# Side-chain edits in a minibinder against a Streptomyces DUF3224 protein

A tryptophan on a strand marked the binding site of the target, a DUF3224 domain-containing protein from an unclassified Streptomyces. A 71-residue helical minibinder met this site mainly through its third helix. All structures and binding effects were model predictions, and experiments might show otherwise.

Target sequence: MSHAAGQFDNKSWDEKPLTAEGVAPKLHRAEVGNAYRGDIETEGSTVEYLLVYPEQEGAAVTFIGVEHITTTLAGRSGSFVLRHEGEFADGTVKADLTVVPGSGSGELAGLTGSGSFVMHMGKPAEWTLDYEV

Starting binder: SEEEVEEAVEELLAILEEMRENGASDEEQEEFVEEFMEELIRRLREEGDEEAVSQAYRYMPFLYYFVNNPR

Computed backbone of the complex, before any changes:
Amino acid sequence: MSHAAGQFDNKSWDEKPLTAEGVAPKLHRAEVGNAYRGDIETEGSTVEYLLVYPEQEGAAVTFIGVEHITTTLAGRSGSFVLRHEGEFADGTVKADLTVVPGSGSGELAGLTGSGSFVMHMGKPAEWTLDYEV
Amino acid sequence: SEEEVEEAVEELLAILEEMRENGASDEEQEEFVEEFMEELIRRLREEGDEEAVSQAYRYMPFLYYFVNNPR
């Protein structure tokens, strides 16, 4: 089991509703660009999110997403998909990350792993990944 | 700069509160957020302040949260 960590920044954010005005609960989609730094480095990866806005005041927004990443990890070059599952409330975004089984390609073929990120309002996200290749 | 983005976001939130008091819909508020932030980001890029551009994008999920969550 190996460990990777770093930060990422959002480089774009394109969000739109999927439910009609006045229809509850609200469902949105977002296409978000990320730049990773640390043990994974990207100039721009894209995550596609689905977001559910709560009906209850003070409840968290919940989301799921998939992100295609091309990088060099521990000297191995290739691509994989991260599954995101998380929430945001009270100025904090947090998510579980999972390498989608079977998504690894190139020198990252067979990659498995799980991790998380946390992002506080106005600051870069801090991510971790425990993995095996 | 980081301070410039923070001041702009504070101003934006105050405008959104005023729009709500005047009966603006969630969609009207979303459009204003998008226009306001697009202009801010355009200016920051013209100044070459790419770190501030990144900071501005970090606020986007929280701005959508502000507009779309119940009060």

Each variant was compared with the parent, the best design up to that point. Edited positions always belong to the binder.

## Helix 3 and its flanks

Y65F/N68F/N69F altered the end of helix 3. Tyr65 had rested on target Val61, Phe88 and Ala89, Asn68 had hydrogen-bonded to target Lys26, and Asn69 had made little contact. Recognition of the target was predicted to continue unaltered. The rings reached target Tyr53, His28 and Ala59, perhaps only offsetting the lost hydrogen bond.

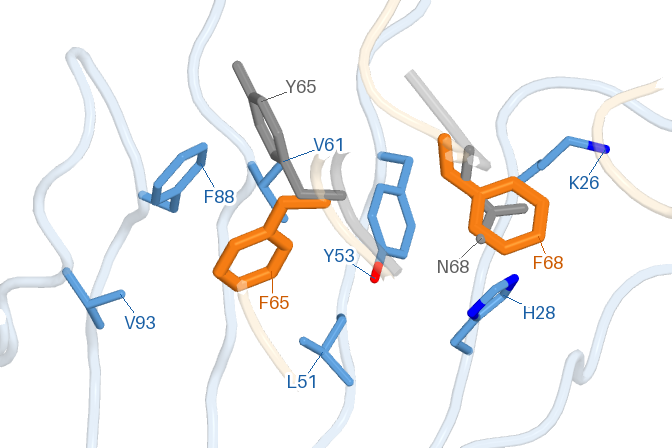
Y65F and N68F are shown near target Lys26, Tyr53 and Phe88, with old side chains gray, new ones orange and target residues blue. Throughout, dashed lines are the polar contacts of just the one model drawn; only those that persist from model to model count as bonds in the text.

R58Y/Y59K/Y64H replaced Arg58, salt-bridged to target Asp9, along with tyrosines lying on target Met121 and Gly122 (Tyr59) and on Trp13 and Glu15 (Tyr64). The computed effect on binding was a reduction. Tyr58 hydrogen-bonded to Asp9, but Lys59 lost Gly122 and His64 lost Trp13, so reduced packing may have contributed.

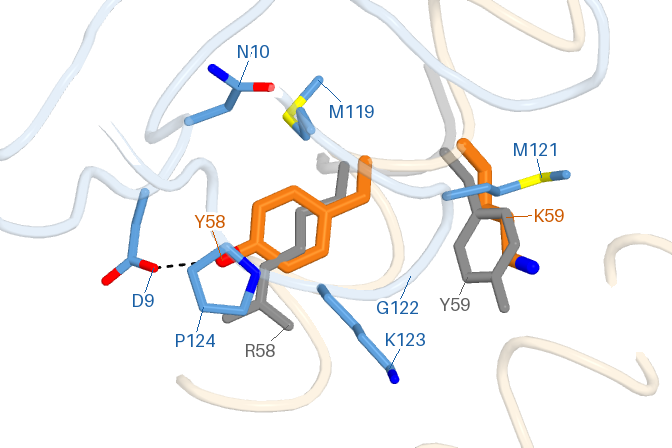
R58Y and Y59K are shown with target Asp9, Met121 and Gly122.

R58Y/F62E/N68Q changed the residues paired with target Asp9 and Lys26, and removed Phe62 from target Gly91, Val93, Met119 and Met121. The model suggested far lower affinity. It could not place the binder reliably, although a carboxylate in that nonpolar patch was a plausible cause.

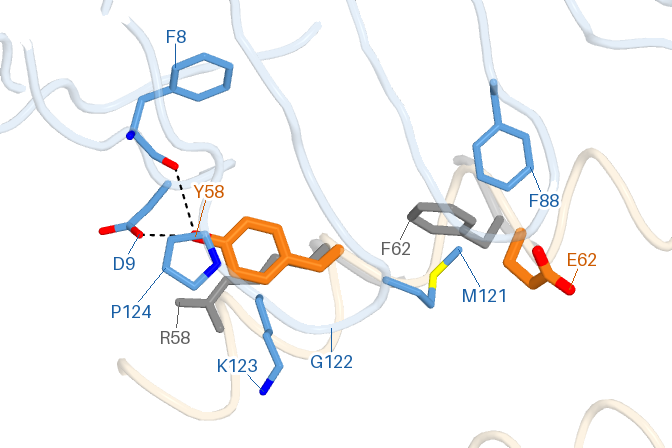
R58Y and F62E are shown with target Asp9, Phe88 and Met121.

D26V/N69Q replaced Asp26 of helix 2, salt-bridged to target Lys26, and the loosely engaged loop residue Asn69. The predicted outcome was no real change in binding. Both new side chains only grazed the target, suggesting that this salt bridge was dispensable.

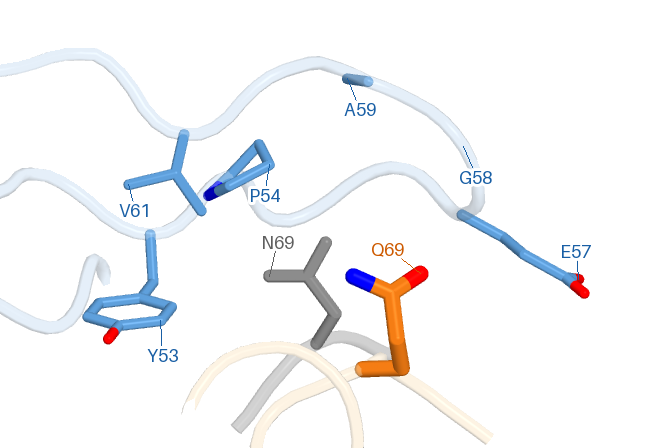
N69Q is shown near target Glu57 and Gly58.

R58F/Y64D exchanged the arginine at target Asp9 and the ring on target Trp13. In the model, association seemed to deteriorate sharply. Phe58 packed broadly but formed no salt bridge or hydrogen bond, while Asp64 left Trp13 and brought negative charge beside target Glu15. Either could have been costly.

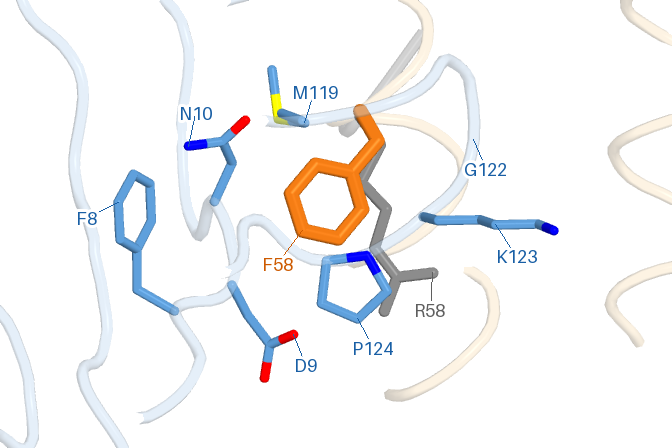
R58F is shown with target Asp9, Asn10 and Gly122.

D26W/Y57I/F62M changed the partner of target Lys26, the tyrosine along target Asn10 to Ser12, and the ring in the nonpolar patch. Recognition was expected to deteriorate. Trp26 packed on target Pro17 and Lys26, and Ile57 kept the tyrosine's partners. Met62 touched only target Phe88 and Met121, possibly filling the patch less well.

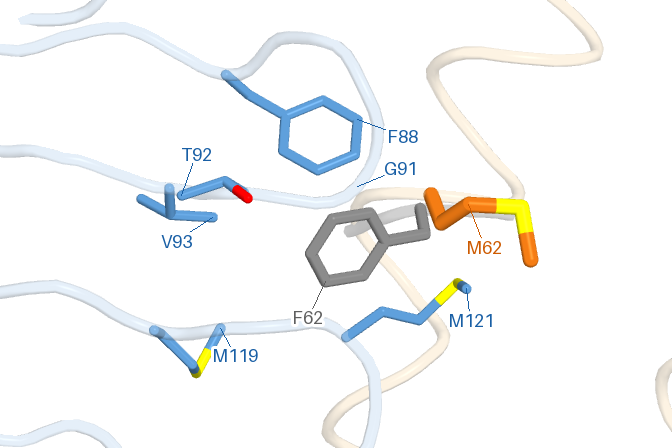
F62M is shown with target Phe88, Val93, Met119 and Met121.

Y59F/Y64F/Y65Q replaced the tyrosines on target Met121, Trp13 and Phe88, respectively. The modelled effect on binding was neutral. Both phenylalanines kept the existing contacts, so those hydroxyls appeared unnecessary. Gln65 stayed against target Val61 and hydrogen-bonded to the Phe88 backbone.

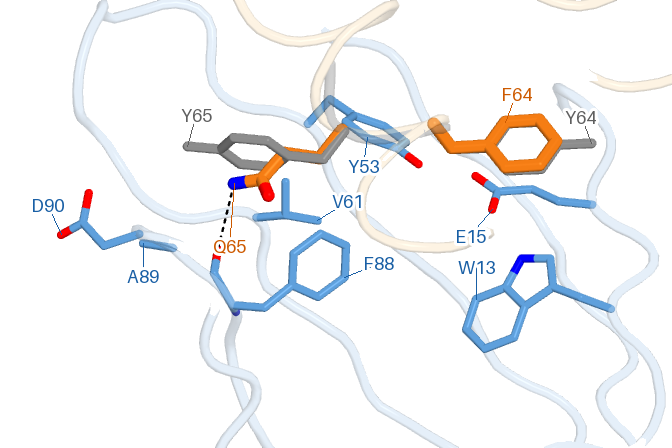
Y65Q and Y64F are shown with target Trp13, Val61 and Phe88.

## The periphery and the C-terminal loop

E30Y/N69V/R71H involved residues that had only brushed the target, near its Pro17, Pro54 and Glu57, respectively. The model left affinity about where it was. Tyr30 packed on Pro17 and hydrogen-bonded to the target Glu15 backbone, and Val69 met Pro54, but these outlying contacts apparently added little.

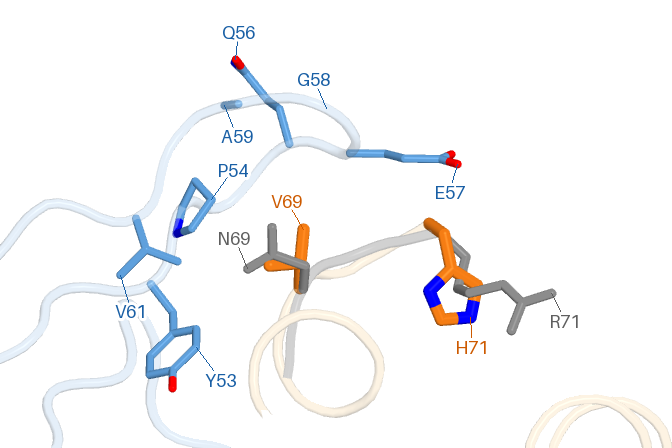
N69V and R71H are shown near target Pro54 and Glu57.

D26N/S54E/Y64H altered the salt bridge to target Lys26, a helix 3 hydrogen bond to target Lys11, and the ring on target Trp13. The computed outcome was a loss of binding. Asn26 scarcely reached Lys26, and Glu54 paired with Lys11 but sat near the like-charged target Asp9. His64 again failed to pack on Trp13.

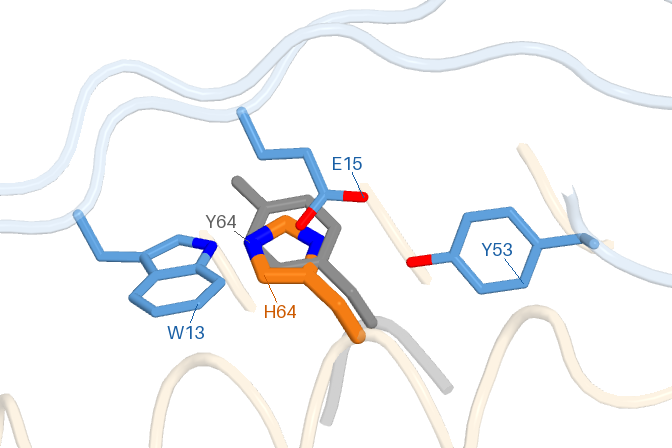
Y64H is shown with target Trp13, Glu15 and Tyr53.

Y59F/N69T changed the tyrosine on target Met121 and Gly122 and the asparagine loosely adjoining target Pro54. Predicted association improved, and this variant became the parent. Phe59 kept the same partners, Thr69 packed on Pro54, and binder Asp26 gained packing on target Lys26. Val69 had also reached Pro54 in a neutral variant, so that contact alone did not explain the gain.

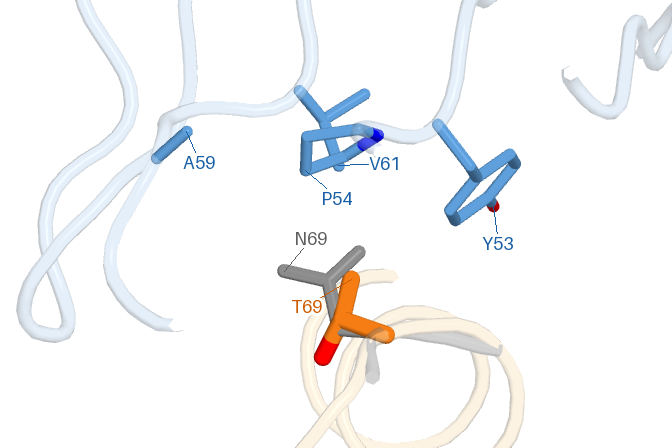
N69T is shown with target Tyr53 and Pro54.

## The face from Asp9 to Trp13 and the Gly122 loop

E34D/R58K/F62P replaced a helix 2 glutamate at the fringe of target Glu15, the arginine bonded to target Asp9 and Gly122, and Phe62 in the nonpolar patch. Recognition was predicted to deteriorate greatly. Asp34 made no lasting contact, and Lys58 kept the salt bridge without the backbone hydrogen bond. Pro62 lost target Gly91, Val93 and Met119 and may have distorted helix 3, since proline lacks a backbone NH.

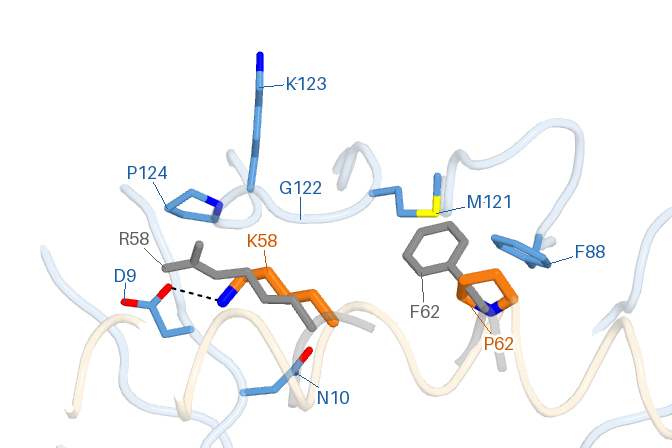
R58K and F62P are shown with target Asp9, Phe88 and Met121.

R58N/F59Y/Y64F changed the same arginine, restored tyrosine against target Met121, and removed the hydroxyl from the ring on target Trp13. The computed effect on binding was an improvement, and the edits were carried forward. The rings kept their partners. Asn58 hydrogen-bonded to target Asp9 and the Asn10 backbone, while its own backbone bonded to target Gly122, suggesting that a short amide fitted between strand and loop. Binder Glu2 also gained a salt bridge to target Lys123.

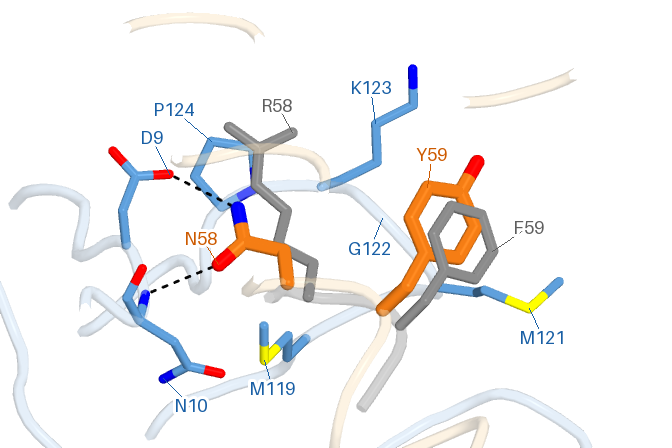
R58N and F59Y are shown with target Asp9, Asn10, Met121 and Gly122.

Q55E/N58R altered Gln55, marginally in contact with target Gly122, and reversed the edit that had formed those hydrogen bonds. The model suggested lower affinity than the parent's. Glu55 remained marginal, while Arg58 regained the target Asp9 salt bridge but lost the bond to Asn10. This supported a preference for asparagine without isolating it.

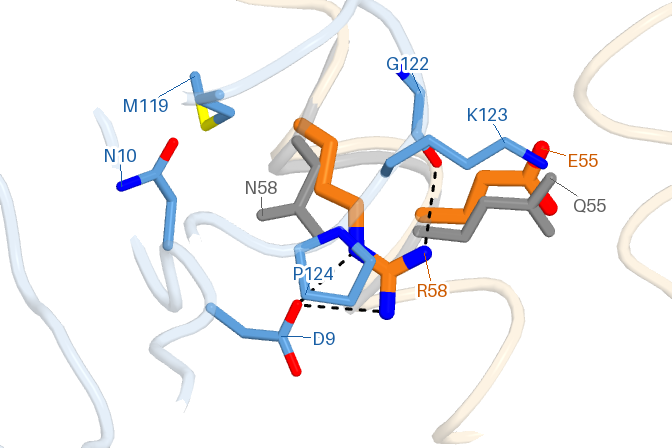
N58R and Q55E are shown with target Asp9, Asn10 and Gly122.

R45A/N58E/F64E replaced Arg45 of helix 2, which had no stable target contact, along with the asparagine at target Asp9 and the ring on target Trp13. The predicted outcome was a loss of binding. Glu58 lay near Asp9, and Glu64 lay near target Glu15 without packing on Trp13, making charge repulsion likely at both places.

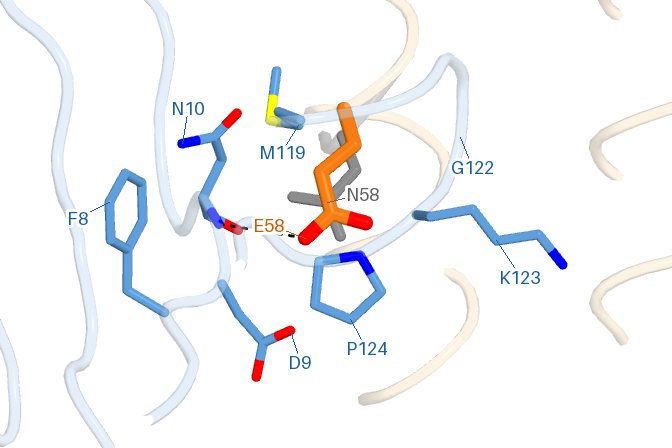
N58E is shown with target Asp9, Asn10 and Lys123.

F64S/Y65L/P70Y removed the rings on target Trp13 and Phe88 and the proline along target Pro54 to Glu57. Modelled association seemed to weaken. Leu65 kept the tyrosine's partners, but Tyr70 retained only Glu57. Ser64 hydrogen-bonded to target Glu15 and Tyr53, which probably did not make up for leaving Trp13.

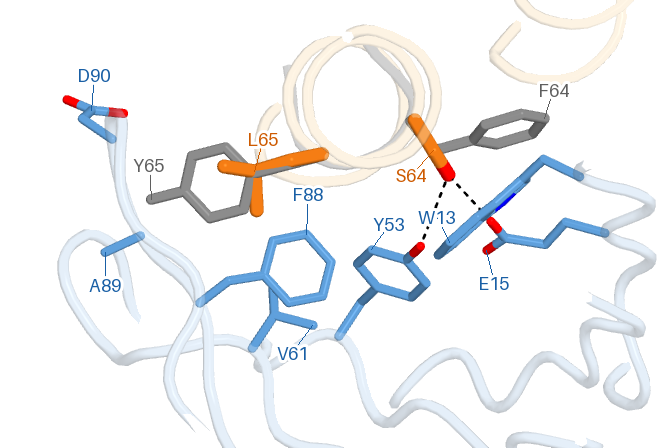
Y65L and F64S are shown with target Trp13, Glu15, Val61 and Phe88.

## The Glu21 and Lys26 edge and the Lys11 strand

E2S/E27R/N68D changed Glu2 of helix 1, salt-bridged to target Lys123, Glu27 of helix 2, close to the like-charged target Glu21, and Asn68, hydrogen-bonded to target Lys26. Recognition was expected to improve, and the variant became the parent. Ser2 made no stable contact. Arg27 packed on target Pro17 and Glu21 and hydrogen-bonded to the Thr19 backbone, while Asp68 formed a salt bridge with Lys26. Better charge matching was the likely reason, though no edit was tested alone.

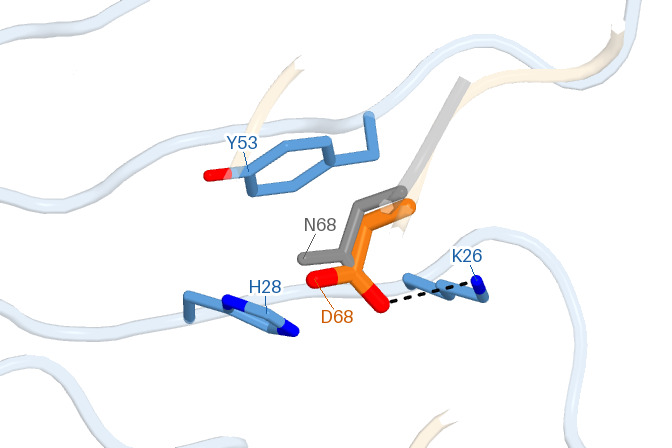
N68D is shown with target Lys26, His28 and Tyr53.

D26N/Y57H altered the aspartate paired with target Lys26 and the tyrosine along target Asn10 to Ser12. The computed effect on binding was a reduction. Asn26 lost the salt bridge, and His57 hydrogen-bonded to the target Lys11 backbone but no longer covered Ser12. Since a variant with Val26 had been neutral, the smaller ring was the likelier cause.

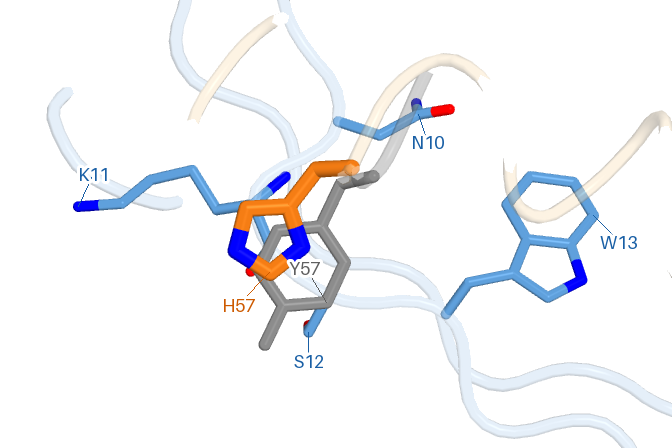
Y57H is shown with target Asn10, Lys11 and Ser12.

R27K/Y57D/F64K replaced the arginine at target Thr19 and Glu21 and the rings on target Lys11 and Trp13. The model suggested lower affinity than before. Lys27 held no lasting contact, and Asp57 and Lys64 barely reached the target. Nearby opposite charges apparently could not substitute for packing.

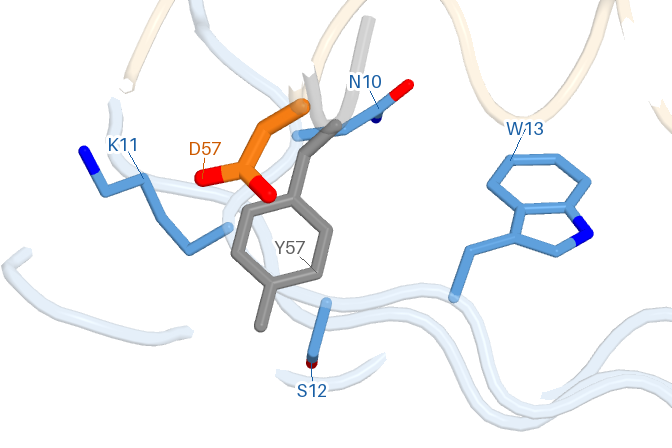
Y57D is shown with target Asn10, Lys11, Ser12 and Trp13.

## The interface as a whole

The best design carried E2S/E27R/R58N/Y64F/N68D/N69T. Its interface was modelled with confidence, and its predicted binding was far better than that of the starting design.

Final binder: SSEEVEEAVEELLAILEEMRENGASDREQEEFVEEFMEELIRRLREEGDEEAVSQAYNYMPFLFYFVDTPR

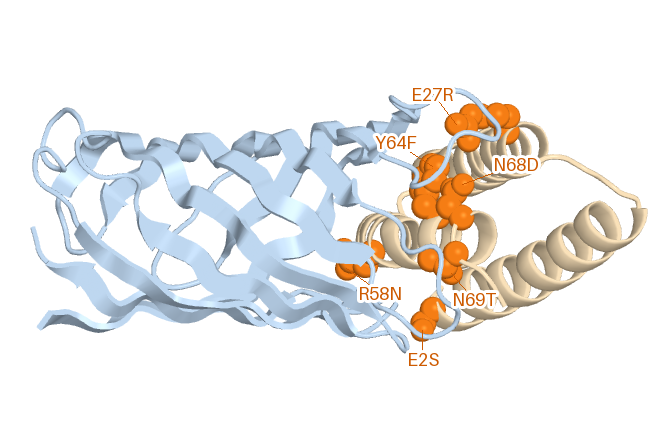
The final complex is shown with the target pale blue, the binder pale orange and side chains differing from the start as orange spheres.

The predictions favored an interface carried by aromatic residues on binder helix 3: Tyr57 along target Asn10 to Ser12, Phe62 by target Gly91 and Met121, and Phe or Tyr at 64 on target Trp13, which binder Met60 and Pro61 also contacted. Position 59 accepted either ring, and position 65 tolerated Phe or Gln in place of Tyr.

Around this core, they favored Asn58 between target Asp9 and Gly122, Arg27 near target Glu21, Asp68 against target Lys26, and Thr69 by target Pro54. These preferences were all inferred from combined edits. The predictions argued against acidic side chains beside target Asp9 or Glu15, aromatic rings at binder position 58, and replacing the rings at 57, 62 or 64 with smaller, charged or helix-breaking residues.